Engineer: What is the target?

Analyst: It is an iron-sulfur cluster biosynthesis family protein from Paenibacillus, possibly a single domain of it.

Engineer: And the site?

Analyst: It covers a helix near the N-terminus, the loop and strand that follow, and neighbouring loops rich in glycine and proline. All structures and outcomes here are computed, not measured, so real binding may differ.

Engineer: The target sequence is MTLTSSASEQLAKRLGGHPGTLRLVYDSEGCGCAVDGVAALWITGAPENGDVSVADGPPAGIWIDPRQLIFFEDNVKLDYREHARSFRLYSDNQIYSGSLSVIDRRPAPIV

The starting binder, a nanobody of 112 residues, is EVQLVESGGGLVQAGGSLRLSCVASGITVRTAYLAWYRQPPGNERDWVATIFSKLLFYADSVKGRFTVSRDNAKNTLYLQMNSLEPEDTATYYCWDWTNRIWGQGTLVTVSS

Co-folded model of the target and the binder:
């Protein structure tokens, strides 16, 4: 998986300069609609046990549950389109999302 | 291979200024994802600031007083600290997010 410089910069803005980990997910449960599985990125504090790395960043490593690798090709690209103000996840063969959700799932600060 | 070396720490009076340096080797500071952290005596490391490409991020406690910059020719990251307060007393570290490498730190003591 590869990131364009525009994607890396926009992800850094979403992280706010703080530590974080990105998780690529095939999310069928996150929308509450439960209609279709869709690709999304989750900002987390650390990789889950058993996750494997699919990119080193910058700004953060991107990890995936190995059971979900079947939903993605090996050469997936992430871009941020400034005009559309959206992330695009795609390969040479298909578009996984033209408006990829980036969801911050880090816990809120306690104080 | 990657190494970060901080310097420029010392004793300074409250209200004073100090510039810290972080000299890098094995990476290129111009494009690196770098941060400053600080560890007050007896406390955990706290985030101070981050630089990535043209993006700058500051902790609320230092906004307006601290400025991050870099000198690409010297492969060096700087932290300019102005209007220093005793609460800024800490060991200051630079951090490379990509390689997950800390420097050894430089001590800053701010006296009242």
């Amino acid at each position: 998986m590869t990131l364009t410089s525009s994607a890396s910069e926009q992800l850094a803005k979403r992280l706010g300069g703080h530590p974080g980990t990105l998780r690529l997910v095939y999310d069928s449960e996150g929308c509450g609609c439960a209609v279709d599985g869709v690709a999304a990125l989750w900002i987390t504090g650390a990789p889950e046990n058993g996750d494997v790395s699919v990119a080193d960043g910058p700004p953060a490593g991107i990890w995936i549950d190995p059971r979900q690798l079947i939903f993605f090709e090996d050469n997936v690209k992430l871009d941020y389109r400034e005009h559309a103000r959206s992330f695009r996840l795609y390969s040479d063969n298909q578009i996984y999302s033209g408006s990829l959700s980036v969801i911050d799932r880090r816990p809120a600060p306690i104080v | 291979e990657v190494q970060l070396v901080e310097s420029g720490g010392g004793l300074v009076q409250a209200g004073g200024s100090l510039r810290l340096s972080c000299v890098a080797s094995g990476i290129t500071v111009r494009t690196a994802y770098l941060a400053w952290y600080r560890q007050p005596p007896g406390n955990e490391r706290d985030w101070v600031a981050t630089i990535f490409s043209k993006l700058l991020f500051y902790a609320d406690s230092v906004k307006g007083r601290f400025t991050v910059s870099r000198d690409n020719a010297k492969n060096t990251l700087y932290l300019q600290m102005n209007s220093l307060e005793p609460e800024d007393t800490a060991t200051y570290y630079c951090w490379d997010w990509t390689n997950r490498i800390w420097g050894q730190g430089t001590l800053v003591t701010v006296s009242s």

Numbering is sequential along each chain, with no antibody scheme. Call the best design so far the template. What happens with leucine in place of Phe52 and arginine in place of Ser53, both in the binder's CDR2?

Analyst: That pair is predicted to impair binding, so the starting design remains the template. Neither it nor the mutant settles into a reliable pose, which leaves no contacts to explain the difference.

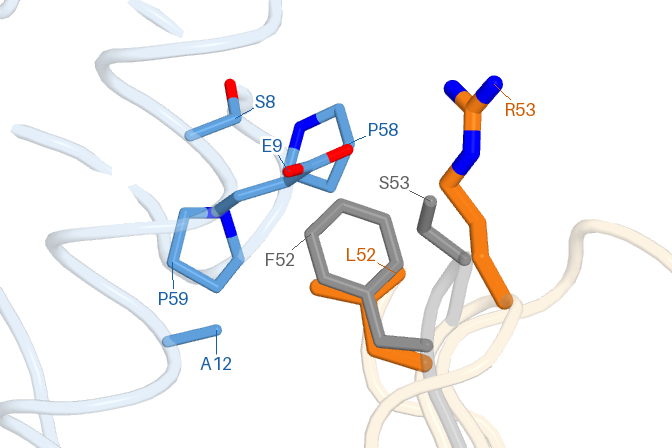
Leucine in place of Phe52 and arginine in place of Ser53 near target Ser8, Glu9, Ala12 and Pro58, with old side chains gray, new ones orange and target residues blue. In every panel, a dashed line is a polar contact in that particular model; only those that persist from model to model count as bonds in the text.

Engineer: What about isoleucine in place of Leu34 in CDR1, with leucine in place of Trp97 in CDR3?

Analyst: This mutant is predicted to improve binding greatly, and both edits enter the template. A well-defined pose appears, with Leu97 against target His18 and Pro19, while Ile34 makes no lasting contact. Leucine may fit those rings better than bulky tryptophan, but Ile34 could also help indirectly.

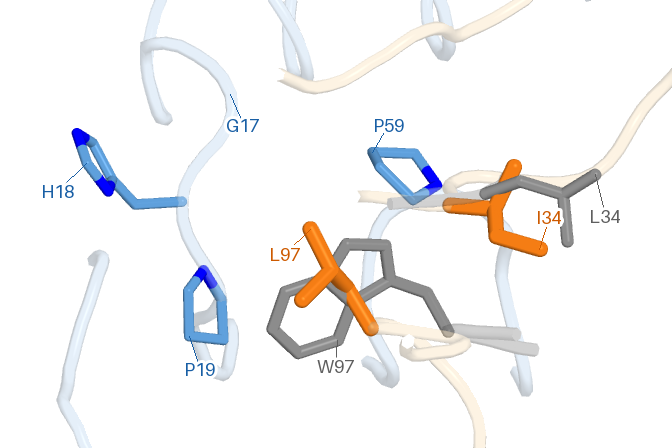
Leucine in place of Trp97 and isoleucine in place of Leu34, with target Gly17, His18, Pro19 and Pro59.

Engineer: And methionine in place of Tyr33 in CDR1, with isoleucine in place of Phe57 in CDR2?

Analyst: They are predicted to impair binding severely, and no convincing pose remains. In the template, Tyr33 lies against target Ala12, Leu15, Gly17, His18 and Pro59, and hydrogen bonds to the backbone of Gly17 and His18. Phe57 covers target Ala12, Lys13, Gly16 and Gly17. Glycine leaves the backbone exposed, which suits flat rings, so losing either ring could matter.

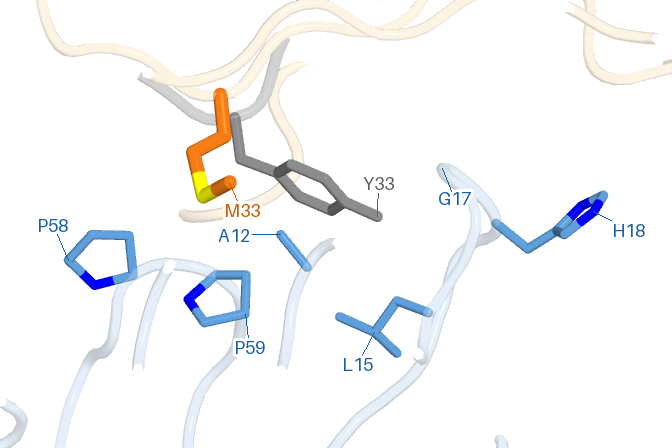
Methionine in place of Tyr33, with target Ala12, Leu15, Gly17, His18 and Pro59.

Engineer: Staying in CDR2, how do valine in place of Thr50 and tyrosine in place of Leu55 fare?

Analyst: Binding is predicted to be much impaired, and the pose becomes uncertain. Thr50 touches target Gly17 and hydrogen bonds to its backbone; valine has a similar shape but no hydroxyl. Leu55 rests on Glu9 and Lys13 of the target helix, where tyrosine may be too large.

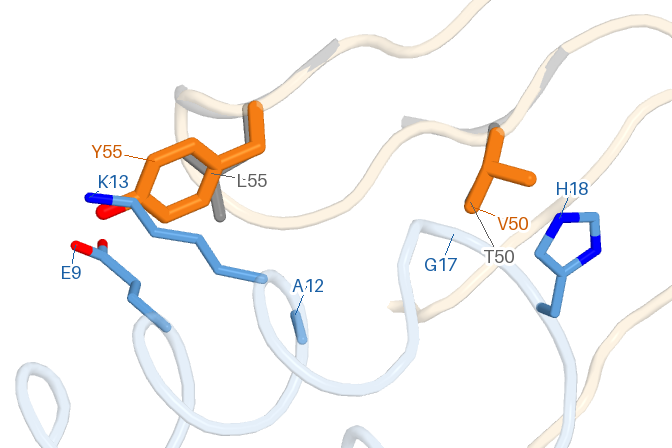
Tyrosine in place of Leu55 and valine in place of Thr50, overlaid on the template's pose beside target Glu9, Lys13 and Gly17.

Engineer: Suppose leucine goes back in place of Ile34, with asparagine in place of Thr98 in CDR3.

Analyst: That is predicted to impair binding. Position 34 still has no stable contact. Asn98 keeps threonine's packing against target Pro58 and Pro59, but swaps a backbone hydrogen bond with Pro59 for bonds with Asp56 and Ala60. Meanwhile, binder Tyr33 loses its bond to target Gly17, so the new bonds may come at the expense of the central fit.

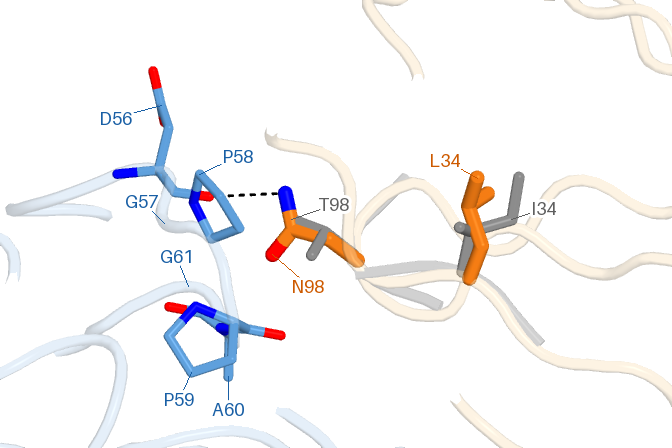
Asparagine in place of Thr98 and leucine in place of Ile34, with target Asp56, Pro58, Pro59 and Ala60.

Engineer: What of isoleucine in place of Leu55 and valine in place of Leu97?

Analyst: These edits are predicted to impair binding sharply. With no dependable pose, neither Leu55's packing on the target helix nor Leu97's on His18 and Pro19 has a clear replacement. Both new residues branch next to the backbone, and valine is shorter, so being hydrophobic is apparently not enough.

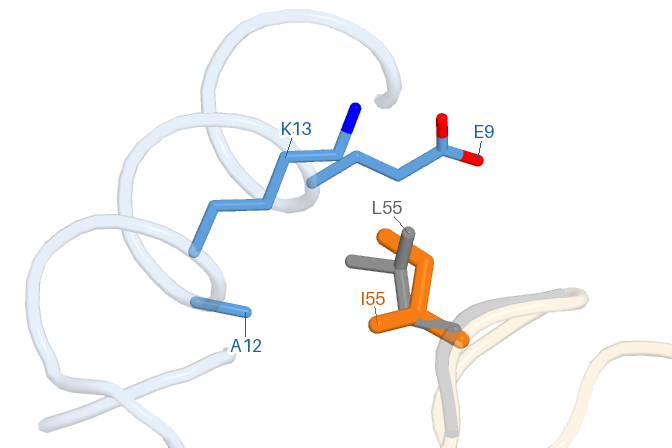
Isoleucine in place of Leu55, with target Glu9, Ala12 and Lys13.

Engineer: Within CDR3, what about proline in place of Leu97 and serine in place of Arg100?

Analyst: The combination is predicted to impair binding greatly. Pro97 only grazes target Pro19 and Pro59, and Ser100 loses arginine's hydrogen bond to target Thr21. Framework Trp47 gains contact with target Gly17, but Tyr33 stops packing against Leu15 and His18, and Phe52 leaves Pro59. The shorter side chains seem to let the binder shift.

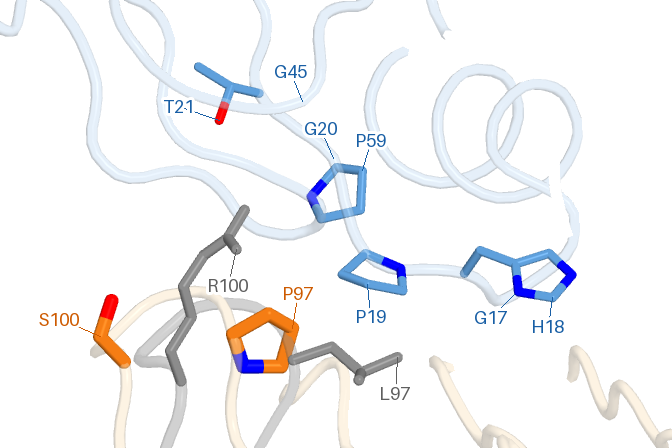
Proline in place of Leu97 and serine in place of Arg100, with target His18, Pro19, Thr21 and Pro59.

Engineer: And alanine in place of both Lys54 in CDR2 and Leu97?

Analyst: This too is predicted to impair binding heavily. Ala54 gives up a faint contact with target Glu9, and Ala97 just brushes Pro59. Binder Tyr37 and Trp47 pick up target Pro19 and Gly17, while Tyr33 and Phe52 lose the same packing as with Pro97. That repetition suggests Leu97 helps seat its neighbours.

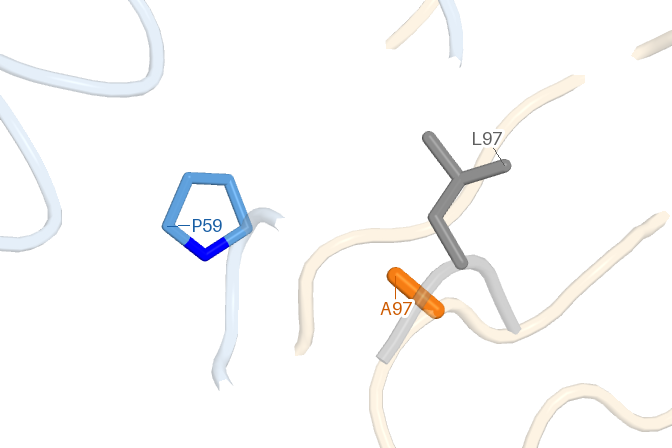
Alanine in place of Leu97 beside target Pro59, with the template overlaid on the mutant's pose.

Engineer: How about asparagine in place of Ser53 and alanine in place of Phe57?

Analyst: They are predicted to impair binding badly, leaving no trustworthy pose. Ser53 sits against target Glu9 and hydrogen bonds to it, an arrangement the longer asparagine may not reproduce. Alanine cannot cover the stretch from target Ala12 to Gly17 as a ring does. Either change could be responsible.

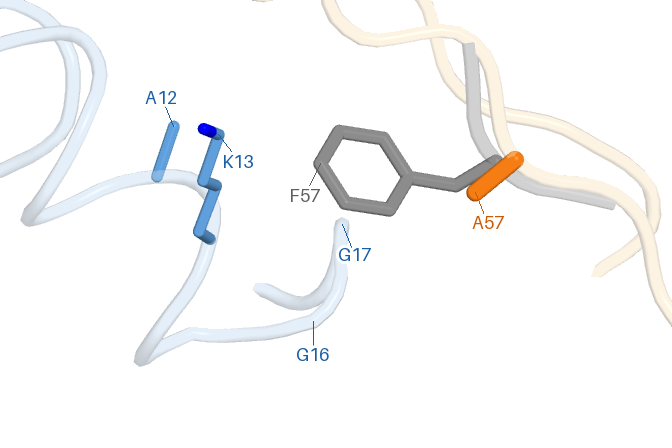
Alanine in place of Phe57, overlaid on the template's pose near target Ala12, Lys13, Gly16 and Gly17.

Engineer: What happens with tryptophan in place of Phe57 and glycine in place of Trp95 in CDR3?

Analyst: The pair is predicted to improve binding, and both edits join the template. Trp57 keeps contact with target Ala12, Gly16 and Gly17, though not Lys13. Gly95 gives up tryptophan's contact with target Pro19, and Phe52 loses Pro59. The contacts alone don't explain the gain. A broader ring may cover the glycines better, or removing Trp95 may ease crowding.

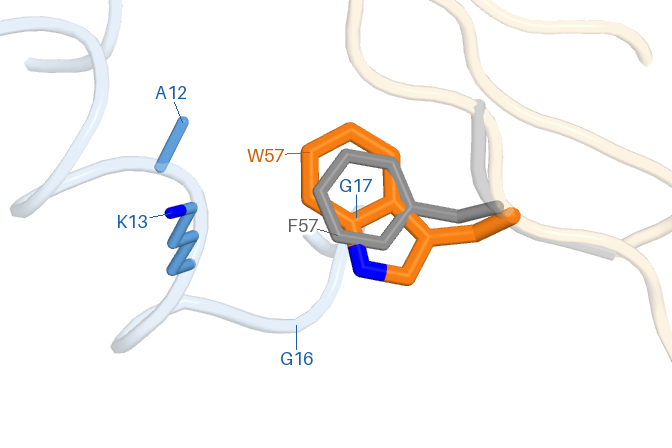
Tryptophan in place of Phe57, with target Ala12, Lys13, Gly16 and Gly17.

Engineer: From that template, what if phenylalanine returns in place of Trp57, and tryptophan in place of Leu97?

Analyst: Those reversals are predicted to impair binding. Phe57 regains target Lys13, but Trp97 holds Pro19 without His18. Binder Tyr33 trades Leu15 and His18 for Ala12, and Thr98 loses Pro58, although Tyr37 gains Pro19 and Trp47 bonds to the Gly17 backbone. A large residue at 97 appears to unsettle Tyr33 much as small ones do.

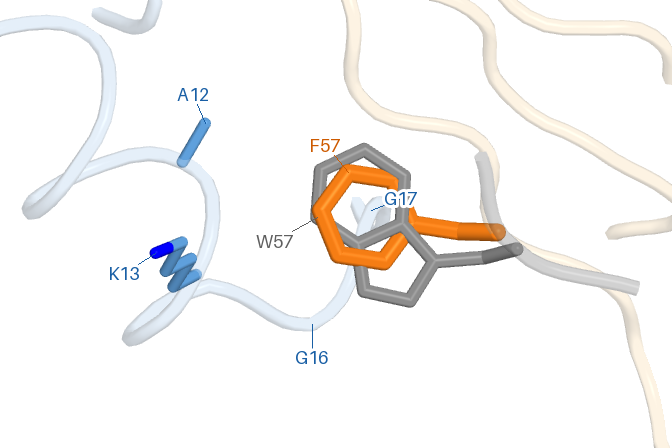
Phenylalanine in place of Trp57, with target Ala12, Lys13, Gly16 and Gly17.

Engineer: And tryptophan in place of Tyr33, with phenylalanine in place of Trp57?

Analyst: Here binding is predicted to be greatly impaired, with no reliable pose. Phe57 allows a pose in other designs, so position 33 is the likelier cause. Tryptophan is wider and lacks tyrosine's hydroxyl, so it may neither fit between target Leu15 and Pro59 nor keep the backbone bonds.

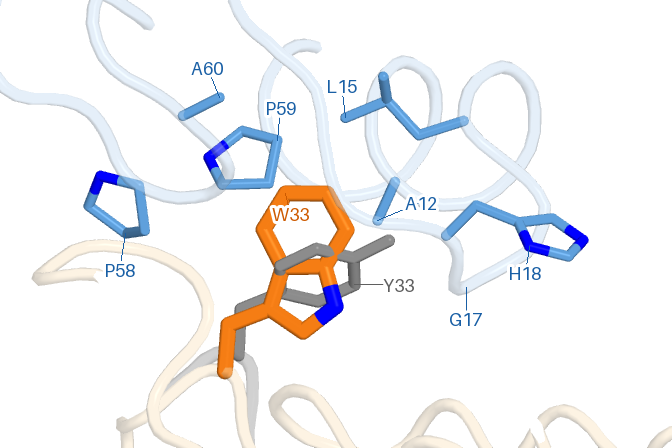
Tryptophan in place of Tyr33, with target Leu15, Gly17, His18 and Pro59.

Engineer: What about arginine in place of Tyr33 and lysine in place of Arg100?

Analyst: This mutant is predicted to impair binding severely, and its placement is unclear. Arginine brings charge to tyrosine's largely nonpolar surroundings. In this template, Arg100 hydrogen bonds to target Thr21 and the backbone of Gly20 and Gly45. Lysine keeps the charge but lacks the broad guanidinium group that can span such partners.

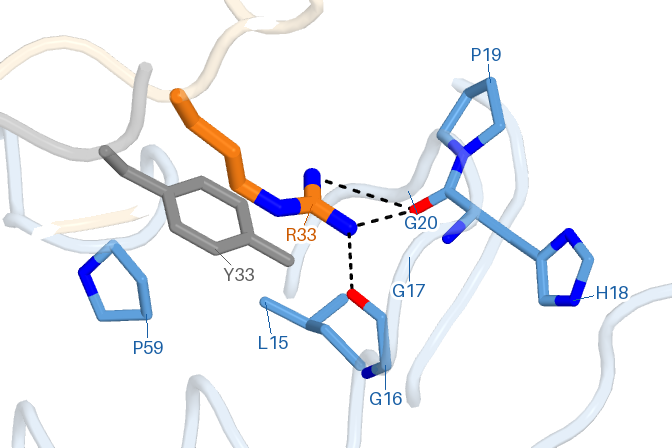
Arginine in place of Tyr33, with target Leu15, Gly17, His18 and Pro59.

Engineer: How do leucine in place of Trp57 and asparagine in place of Arg100 compare?

Analyst: They are predicted to impair binding, though a pose survives. Leu57 touches only target Gly16, and Asn100 keeps none of arginine's bonds, probably for lack of reach. Binder Leu55 also loses target Glu9. Tyr33 gains Ala12, Phe52 gains Pro59 and Trp47 bonds to the Gly17 backbone, evidently without making up the loss.

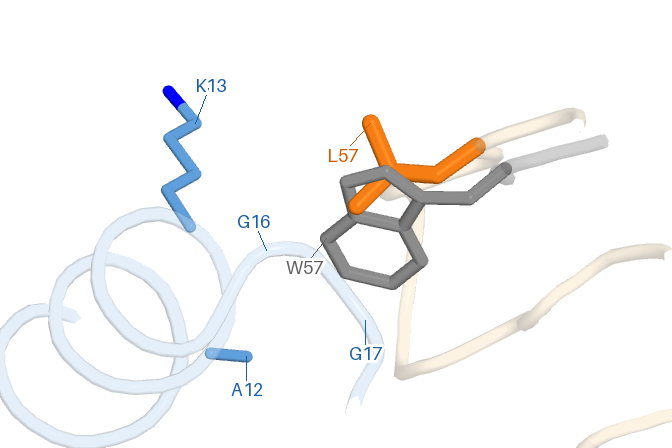
Leucine in place of Trp57, with target Ala12, Lys13, Gly16 and Gly17.

Engineer: What of tyrosine in place of Phe52 and arginine in place of Leu55?

Analyst: Together they are predicted to impair binding greatly, and the pose is no longer well defined. Phe52 nestles against target Ser8, Glu9, Ala12 and Pro58, where an added hydroxyl may lack room. Arg55 could in principle pair with target Glu9, but it replaces compact packing and brings positive charge near Lys13.

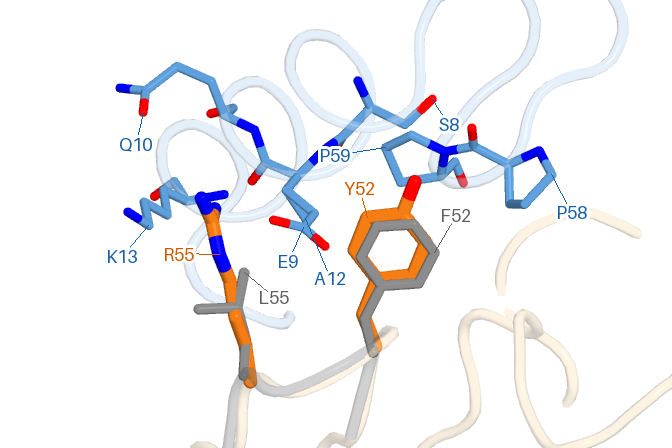
Tyrosine in place of Phe52 and arginine in place of Leu55, overlaid on the template's pose near target Ser8, Glu9, Lys13 and Pro58.

Engineer: And glutamate in place of Tyr33, with tyrosine in place of Leu55?

Analyst: These are predicted to impair binding drastically, again without a credible pose. Glutamate lacks tyrosine's ring and cannot ordinarily donate a hydrogen bond to the target backbone. Tyr55 may crowd the target helix, as suspected earlier.

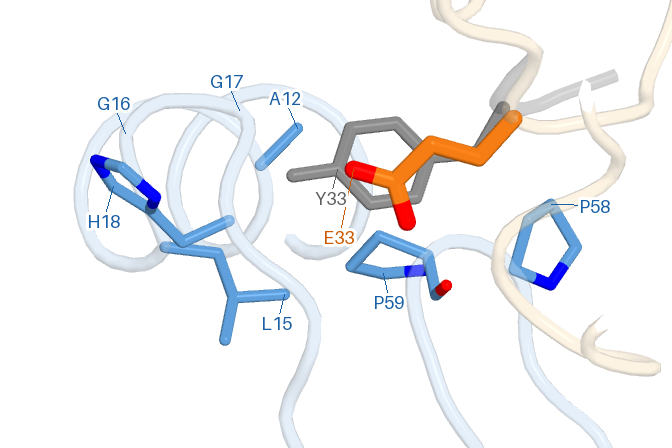
Glutamate in place of Tyr33, with target Leu15, Gly17, His18 and Pro59.

Engineer: Which design is best overall?

Analyst: The template carrying Ile34, Trp57, Gly95 and Leu97. It is predicted to improve binding greatly over the start, with a confidently modelled interface.

Its sequence is EVQLVESGGGLVQAGGSLRLSCVASGITVRTAYIAWYRQPPGNERDWVATIFSKLLWYADSVKGRFTVSRDNAKNTLYLQMNSLEPEDTATYYCGDLTNRIWGQGTLVTVSS

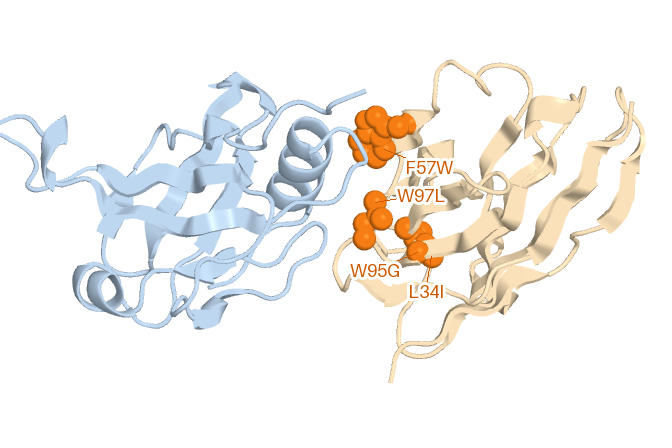
The final complex, with the target pale blue, the binder pale orange and side chains that differ from the start as orange spheres.

Engineer: So what does this target want from a binder?

Analyst: The predictions favor enclosing the target's loop from Gly16 to Pro19. Binder Tyr33 supplies a ring and backbone hydrogen bonds, Thr50 a small hydroxyl side chain, and Trp57 a broad flat face, while Leu97 and Trp47 meet target His18.

Along the target helix, they favor nonpolar Phe52 and Leu55, with Ser53 hydrogen bonding to Glu9 and Lys54 forming a salt bridge to it. In CDR3, they favor Thr98 against target Pro58 and Pro59, and a long donor, Arg100, reaching Gly20, Thr21 and Gly45. Ile34 and Gly95 come with the gains but make no steady contact.

Because edits come in pairs, individual roles remain inferences. Still, the predictions argue against replacing Tyr33, dropping the ring at 57, changing leucine's shape at 55 or 97, or shortening Arg100.